# Reading an antibody interface on a response regulator

The target was a two-component system response regulator from Desulfuromonas sp., possibly a single domain of it: MERSRWPGMVRQLMAKTVLVVDDSASTRQTVTFVLGRSGYSVVAAIDGIDALRKIAEEPIDLIVTEVNMPNLSGVDFVEEVRKSEGCVDIPVIVLTIENDQKVRKRMKQLDCADWLEKPLKTESLLSSVESALANSGGKH

The starting binder was an antibody Fv: VH: QVQLQQSDAELVKPGASVKISCKASGYPVTFYDMHWVKQKPEQGLEWIGYISLYKGDTKYNEKFKGKATLTADKSSSTAYMQLNSLTSEDSAVYFCKMDSGAYWGQGTTLTVSS VL: DIVMTQSQKFMSTSLGNRVSVTCKASQNVNDKVAWFQQKPGQSPKTLIYSLDYRYSGVPDRFTGSGSGTDFTLTINNVQSEDLAEYFCQQHNSYPYTFGGGTKLEIK

Here is the predicted structure of the unmutated complex.
């Protein structure tokens, strides 16, 4: 008996969109490369304001964000996401060099799904994204 | 769409002060840092500083500390730059801009003439 | 202060050509380089931010690239409306600083 031989293909045809929010070009490029190779669609933003605009323009399934960015910081950006109807439940993964425990506690209070330290590790990012999307889908 | 509207050109005497305004409209203007830039003919562009419309904090280029004072009125989404003790070296076009929003004001020409 | 140098003050090209405007930073700026276009009598417009980020509404014939201290704005398929002065800026360290500009002429 053949198992459903297309679950991976169906998932790929319904690609999830990840928003990466970071003022570092190398981080945006690396995240786009790593997640793109795994079948995700990746949209980039350079700070929290740009990210809010991207969320308003197209559906976003998961956010990967830095903390320290110009204009709207990652903390303030996630606060705005959590206030907005239609996007309040988007999983958020933090990817940062920041180590301040007050900031980390605040991001937990904002229901961030994971906290990843830079430098980026491919397997950690992929595992975190997969886990966060699985938990979000489970709530539906 | 974001728009930045600056106050009109100024002709002033040396030693005076002037206050240039920059009114922002459109979503999400309150989250931006408002930057100020000076342009003299043939001398290019100089960054003066910024003020956050969100938190109100400021940062200045050291060259403009004491010369420029940045303030904002969050309720009207208007940033202000006051220039003090004007000399002919202050004659220039002054721009406001929003750093990551790709939005520049139209410029305010300041002429300091004795 | 970080010095941004645009060694070419003037460049001339023909319609449809590819042109590269260069900018050199006096030290590493972590690829935080922006590019602005200014036409005579107008305010600058932001083309590129943070090395390679092109704003919505900027034609995709404009691309930013580079690394370390050497940065390039490339204009593919030059159009008549591209007649302007182009400035680089570093936004890594305060004070933010601009290059001296490169005027592009179209023959």
């Amino acid at each position: 008996m053949e198992r459903s031989r297309w679950p991976g293909m169906v998932r790929q045809l319904m690609a999830k969109t990840v928003l990466v929010v970071d003022d570092s070009a190398s981080t945006r490029q690396t995240v786009t490369f790593v997640l793109g190779r795994s079948g995700y669609s990746v949209v980039a933003a350079i700070d929290g304001i740009d990210a809010l605009r991207k969320i308003a323009e197209e559906p976003i399934d998961l956010i990967v964000t830095e903390v320290n960015m110009p204009n709207l910081s990652g903390v303030d950006f996630v606060e705005e996401v959590r206030k907005s109807e239609g996007c309040v439940d988007i999983p958020v993964i933090v990817l940062t060099i920041e180590n301040d425990q007050k900031v980390r506690k605040r991001m937990k209070q904002l229901d961030c799904a994971d906290w990843l330290e830079k430098p980026l590790k491919t397997e950690s990012l992929l595992s975190s994204v997969e886990s966060a999307l699985a938990n979000s889908g489970g709530k539906h | 769409q974001v728009q930045l509207q600056q106050s009109d050109a100024e002709l002033v005497k040396p030693g005076a002060s002037v206050k240039i305004s920059c009114k922002a409209s459109g979503y999400p203007v309150t989250f931006y840092d408002m930057h100020w830039v000076k342009q003299k003919p043939e001398q290019g562009l100089e960054w003066i500083g910024y003020i956050s419309l969100y938190k109100g904090d400021t940062k200045y280029n050291e060259k403009f500390k004491g010369k420029a004072t940045l303030t904002a009125d969050k309720s009207s989404s208007t940033a202000y730059m006051q220039l003090n003790s004007l000399t002919s070296e202050d004659s220039a076009v002054y721009f406001c801009k929003m750093d990551s929003g790709a939005y520049w004001g139209q410029g305010t020409t300041l002429t300091v003439s004795s | 202060d970080i010095v941004m140098t645009q060694s070419q003050k003037f460049m001339s090209t023909s319609l449809g050509n590819r042109v590269s405007v260069t900018c050199k930073a006096s030290q590493n700026v972590n690829d935080k380089v922006a590019w602005f276009q200014q036409k005579p009598g107008q305010s600058p417009k932001t083309l590129i931010y943070s090395l390679d980020y092109r704003y919505s509404g900027v034609p995709d014939r404009f691309t930013g690239s580079g690394s370390g201290t050497d940065f390039t704005l490339t204009i593919n398929n030059v159009q008549s409306e591209d007649l302007a002065e182009y400035f680089c800026q570093q936004h890594n360290s305060y004070p933010y600083t601009f290059g001296g500009g490169t005027k592009l002429e179209i023959k």

Numbering runs sequentially along each chain. Binder residues are labelled heavy or light, and unlabelled residues belong to the target. All structures and effects on binding came from prediction, not from laboratory tests.

The heavy chain covered a hydrophobic patch around Ile49, Leu52 and Leu72 and reached the polar Asp47, Asn71 and Asp76. The light chain met Ile46 and a largely charged surface including Asp23, Arg28, Asp50 and Lys54. The starting design served as the first running best.

## The hydrophobic patch and its polar borders

The first mutant combined heavy F31W/S100P with light Y49W. Heavy Phe31 had rested against Ile49, Leu52, Leu72 and Glu80, heavy Ser100 had hydrogen-bonded to Asp47 and Asn71, and light Tyr49 had touched Ile46. With these substitutions, the modelled complex appeared less stable than the running best. Light Trp49 still met Ile46, but heavy Trp31 kept only Ile49 and Leu72. Heavy Pro100, lacking a hydrogen-bond donor, merely packed, and the lost polar contacts may have contributed.

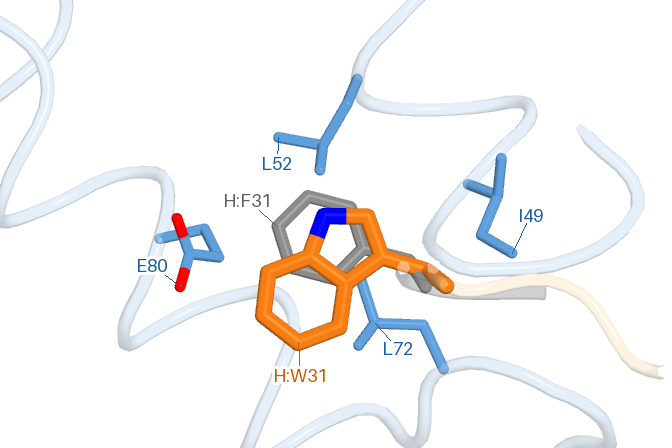
Heavy F31W near Ile49, Leu52, Leu72 and Glu80, with the old side chain gray, the new one orange and target residues blue. Here and below, any dashes link polar atoms that lie close in one sampled model; the description keeps to bonds found in a majority of the models.

Light S50E replaced a serine that hydrogen-bonded to Arg28 and the Asp23 backbone. This substitution pushed predicted binding sharply downward, leaving no reliable pose. Glutamate might seem a natural partner for Arg28, but it was probably too long for this space and brought negative charge near Asp23.

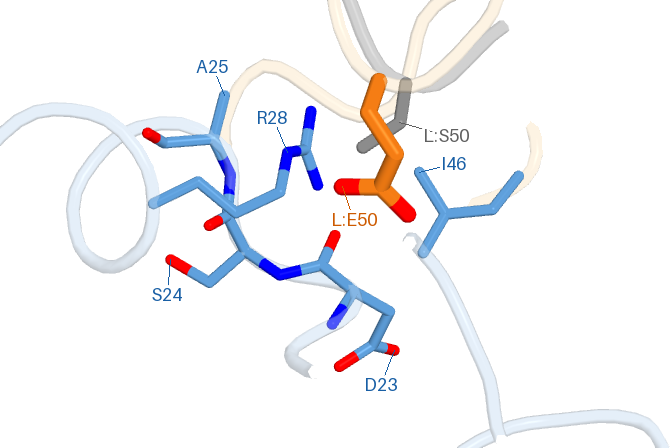
Light S50E overlaid on the earlier pose, near Asp23, Arg28 and Ile46.

Heavy Y27I/F31V came with light Y53M. Heavy Tyr27 had no steady contact, heavy Phe31 covered the patch, and light Tyr53 lay against Ile46 while hydrogen-bonding to Asp50 and Lys54. This binder was predicted to stick far worse than the running best, and its placement became uncertain. Valine offers less surface than phenylalanine, and methionine lacks tyrosine's hydroxyl, so either loss could have mattered.

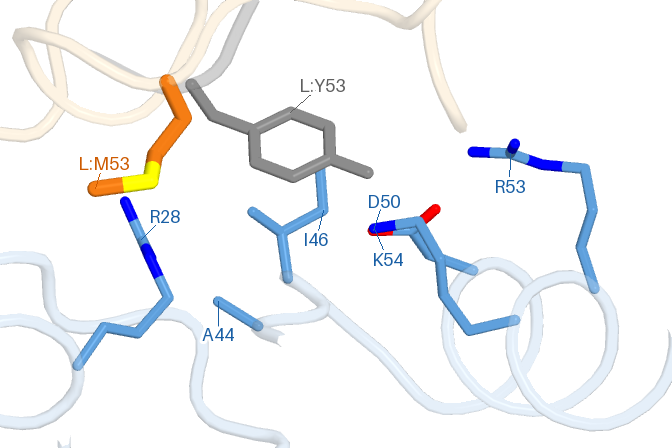
Light Y53M overlaid on the earlier pose, near Ile46, Asp50 and Lys54.

In heavy Y27W/P28L/K55Y, the outgoing tyrosine had no steady partner, the proline grazed Ile49, and the lysine formed a salt bridge with Asp76. The computed effect on binding was favorable, and the mutant became the running best. Heavy Trp27 reached Arg53 and Ala56, heavy Leu28 packed against Ile49 and Leu52, and heavy Tyr55 hydrogen-bonded to Ser73 and Asp76. Together, the broader packing and new hydrogen bonds apparently outweighed the lost salt bridge.

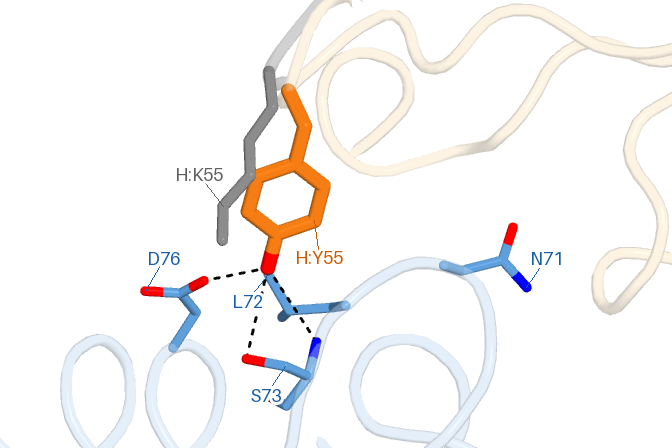
Heavy K55Y beside Ser73 and Asp76.

Heavy L28R/Y32G and light Y55H changed residues that touched Ile49 and Leu52, Ile49, and Ile46, respectively. Modelled with the target, this mutant seemed a much weaker binder and had no dependable pose. Placing a charge on the hydrophobic patch while stripping away a ring probably spoiled the packing.

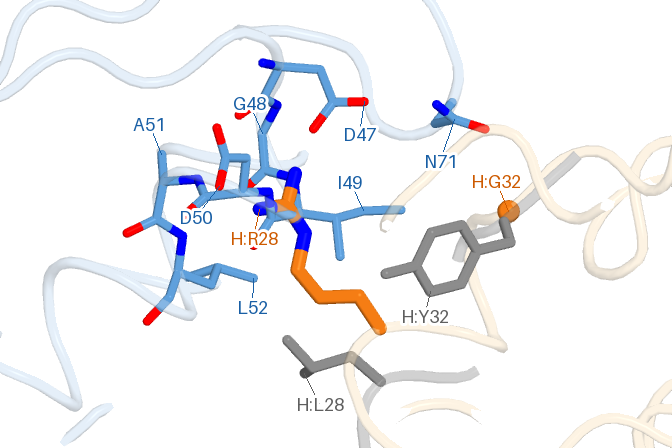
Heavy L28R/Y32G overlaid on the earlier pose, near Ile49 and Leu52.

Heavy L28F/F31Y/Y32F altered the cluster around Ile49, in which heavy Leu28 also met Leu52 and heavy Phe31 met Leu72 and Glu80. The predicted complex appeared far less stable than the running best, with no trustworthy arrangement. Although chemically mild, the substitutions together may have crowded a closely fitted surface.

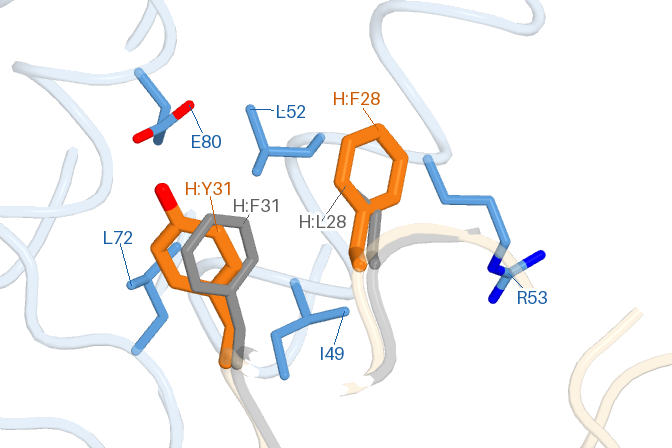
Heavy L28F/F31Y overlaid on the earlier pose, near Ile49, Leu52 and Leu72.

## The Asn71 loop and its neighbors

Heavy Y55F/S100N was paired with light Y53L. Heavy Tyr55 had bonded to Ser73 and Asp76, heavy Ser100 to Asp47 and Asn71, and light Tyr53 to Asp50 and Lys54. The combination drove modelled binding steeply down, and the pose was unresolved. Neither phenylalanine nor leucine could replace a tyrosine's hydrogen bonds, which offered a plausible explanation.

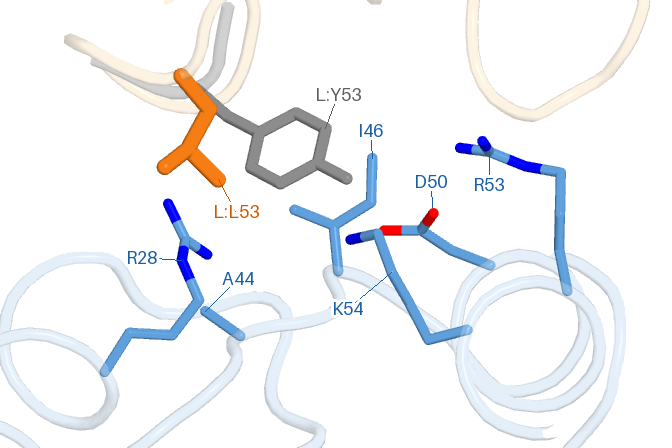
Light Y53L overlaid on the earlier pose, near Ile46, Asp50 and Lys54.

Heavy S100N with light V29I changed the serine bonded to Asp47 and Asn71 and a valine without steady target contact. This binder was expected to hold much more weakly than the running best, and it could not be placed reliably. The contacts did not reveal which substitution was responsible.

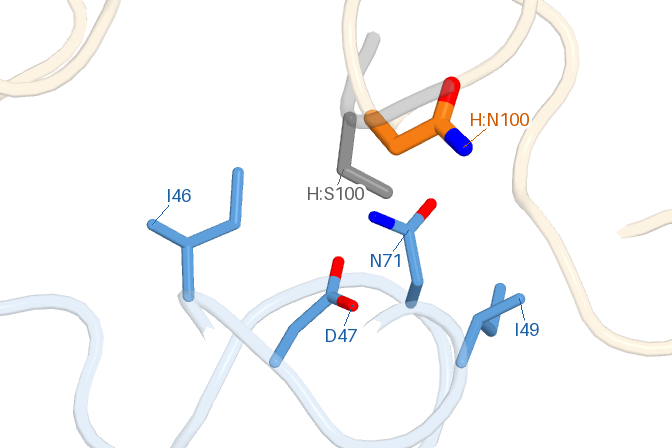
Heavy S100N overlaid on the earlier pose, near Asp47 and Asn71.

Heavy W27Y/F31Y/D33N replaced the tryptophan on Arg53 and Ala56, the phenylalanine on the patch, and an aspartate that packed and hydrogen-bonded with Asn71. The predicted effect was strongly unfavorable. Heavy Tyr31 gained a hydrogen bond to Glu80, but heavy Tyr27 only brushed Arg53, heavy Asn33 kept just its backbone bond to Asn71, and heavy Tyr55 let go of Ser73. The scattered losses likely outweighed the gain.

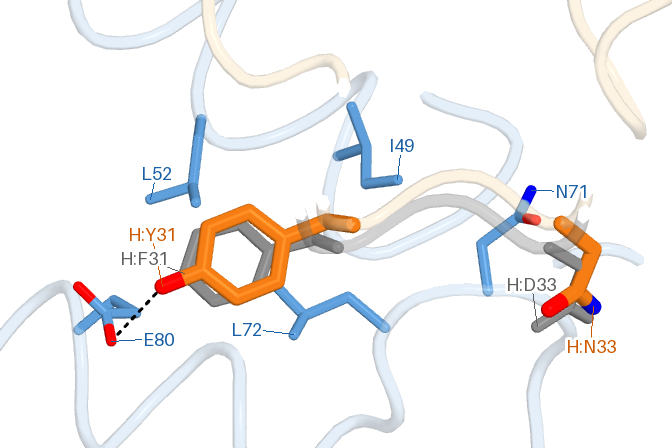
Heavy F31Y/D33N near Ile49, Asn71, Leu72 and Glu80.

Heavy W27Y/Y55N/S100T altered the contacts with Arg53 and Ala56, Ser73 and Asp76, and Asp47 and Asn71, respectively. In the model, this mutant looked like a far weaker binder. Heavy Thr100 preserved the hydrogen bonds and added packing, but heavy Tyr27 missed Ala56 and heavy Asn55 had no steady partner. The smaller side chains at heavy 27 and 55 probably lacked the reach.

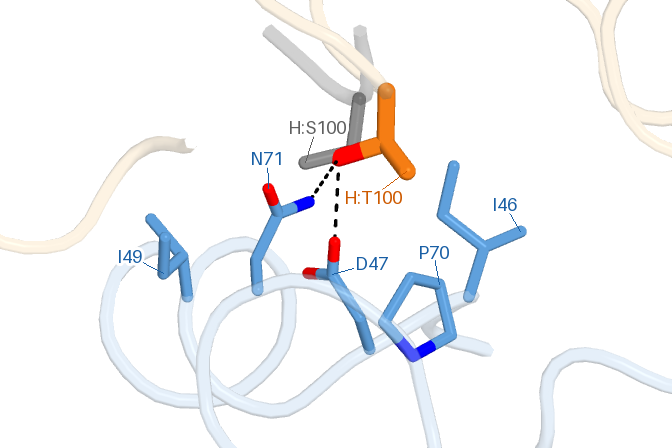
Heavy S100T near Ile46, Asp47, Pro70 and Asn71.

Heavy D33S/Y55W and light S50R replaced the respective partners of Asn71, of Ser73 and Asp76, and of Asp23 and Arg28. The computed complex appeared much less stable than the running best and lacked a credible pose. Among the possible causes, tryptophan had no hydroxyl to offer, and arginine put bulk and like charge beside Arg28.

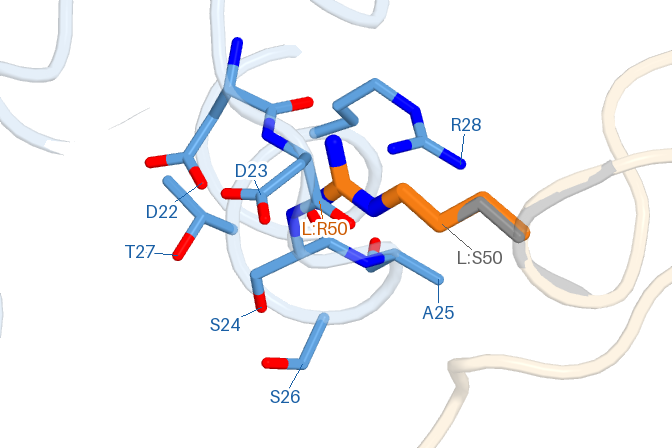
Light S50R overlaid on the earlier pose, near Asp23 and Arg28.

## The rim and the heavy-chain loops

Heavy T30K changed a threonine with no steady target contact. It pushed predicted binding upward, and the mutant became the running best. The lysine found no steady partner either, and heavy Tyr54 lost its packing on Asp76, so the contacts did not explain the gain.

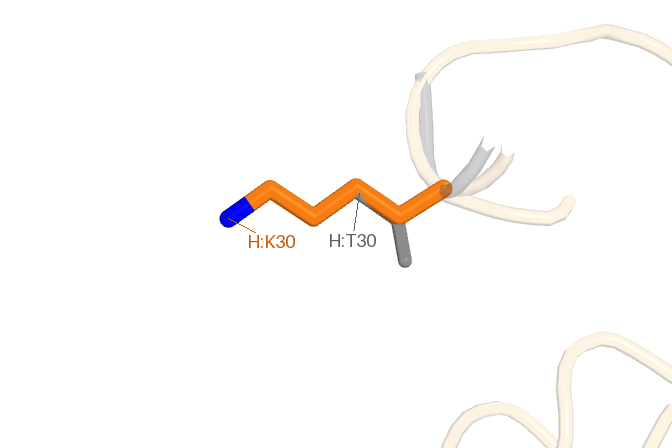
Heavy T30K, with no target residue close enough to be drawn.

Heavy G101S with light Y55L replaced a glycine without steady contacts and a tyrosine resting on Ile46. This binder was predicted to stick better than the running best and took its place. Heavy Ser101 stayed clear of the target and light Leu55 only skimmed Ile46, while light Tyr53 gained a hydrogen bond to the Ala44 backbone. The benefit may have come indirectly, through a shift in the loops.

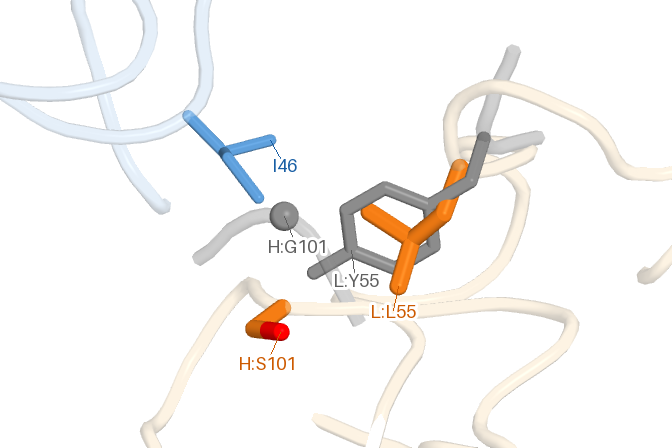
Light Y55L and heavy G101S, with Ile46.

Heavy F31Y/D99S came with light D52N. Heavy Phe31 sat on the patch, heavy Asp99 grazed Pro70 and Asn71, and light Asp52 formed a salt bridge with Arg28 and a hydrogen bond with Gln29. The modelled effect on binding was strongly unfavorable. Heavy Tyr31 again bonded to Glu80, heavy Ser99 grazed only Asn71, and light Asn52 kept just a hydrogen bond to Arg28. Losing the charge pair was a likely cost, although no mutant isolated it.

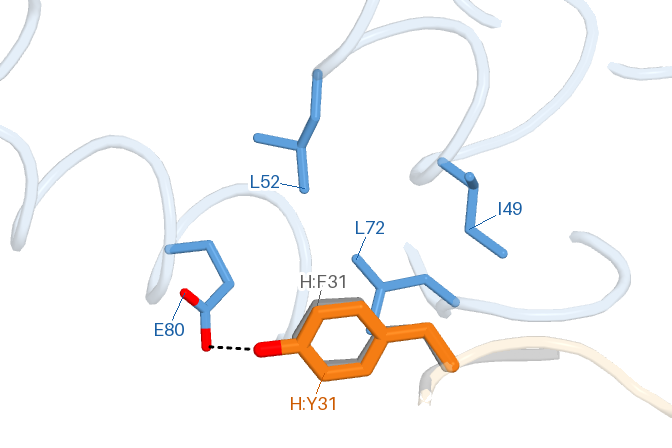
Heavy F31Y near Ile49, Leu72 and Glu80.

Heavy D33Q/D99H/S100N was joined by light N92S. The old heavy residues all bordered Asn71, with heavy Asp99 also grazing Pro70 and heavy Ser100 bonding to Asp47, whereas light Asn92 had no steady contact. Modelled in complex, the mutant seemed a stronger binder and became the running best. Heavy Gln33 and His99 bonded to Asn71 through their backbones, and the histidine packed on Pro70. Heavy Asn100 met Ile46 and bonded to Asp47, and packing grew elsewhere. Removing acidic side chains near Asp47 may have helped. Heavy S100N had also appeared in weaker predicted binders, so its value may have depended on its neighbors.

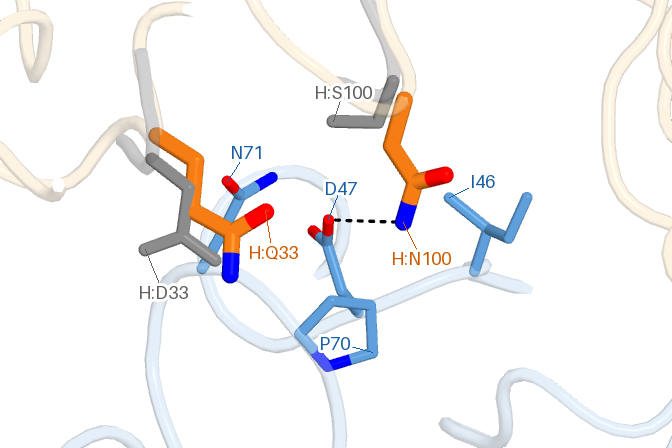
Heavy S100N/D33Q near Ile46, Asp47, Pro70 and Asn71.

Heavy L28S/Y32F replaced a leucine lying against Ile49, Leu52 and Arg53 and a tyrosine that touched Ile49 and by now hydrogen-bonded to Arg53. The predicted complex appeared far less stable than the running best. Heavy Ser28 scarcely reached Ile49, heavy Phe32 lost the hydrogen bond, and heavy Trp27 traded Ala56 for Leu52 and lost its backbone bond to Arg53. The grip on this helix had probably loosened.

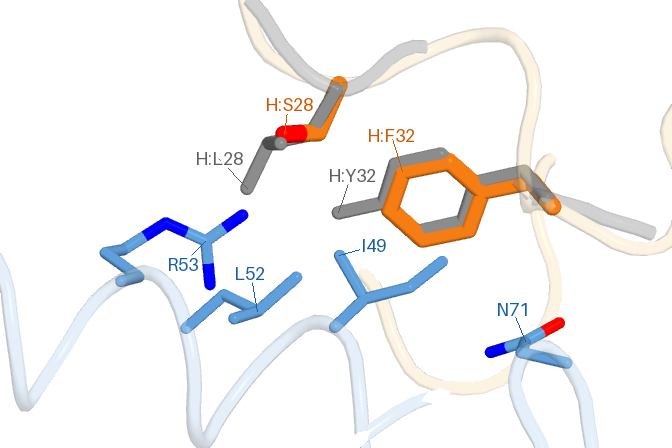
Heavy Y32F/L28S near Ile49, Leu52 and Arg53.

## The whole interface

The overall best carried heavy Y27W/P28L/T30K/D33Q/K55Y/D99H/S100N/G101S and light Y55L/N92S. It had a confidently modelled interface and was predicted to bind far better than the start: VH: QVQLQQSDAELVKPGASVKISCKASGWLVKFYQMHWVKQKPEQGLEWIGYISLYYGDTKYNEKFKGKATLTADKSSSTAYMQLNSLTSEDSAVYFCKMHNSAYWGQGTTLTVSS VL: DIVMTQSQKFMSTSLGNRVSVTCKASQNVNDKVAWFQQKPGQSPKTLIYSLDYRLSGVPDRFTGSGSGTDFTLTINNVQSEDLAEYFCQQHSSYPYTFGGGTKLEIK

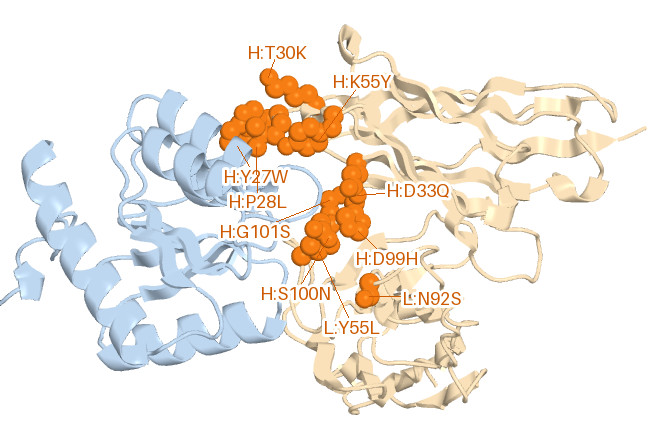
The final complex, with the target pale blue, the binder pale orange and the side chains that differ from the start as orange spheres.

Since most substitutions came in groups, preferences at single positions remained inferences. The predictions favored fitted, largely hydrophobic side chains over Ile49, Leu52, Arg53 and Leu72, supplied by heavy Trp27, Leu28, Phe31 and Tyr32. They favored tyrosines at heavy 55 and light 53, whose rings packed while their hydroxyls served the surrounding polar residues. Around Asp47 and Asn71, they favored heavy Gln33, His99 and Asn100 as a set, and beside Arg28, a small light Ser50 and an acidic light Asp52.

The changes to avoid, by these predictions, were long charged side chains at light 50, shrinking heavy 27, placing polar or bulkier residues at heavy 28, replacing heavy Phe31, and removing the hydroxyls of heavy Tyr32, heavy Tyr55 or light Tyr53.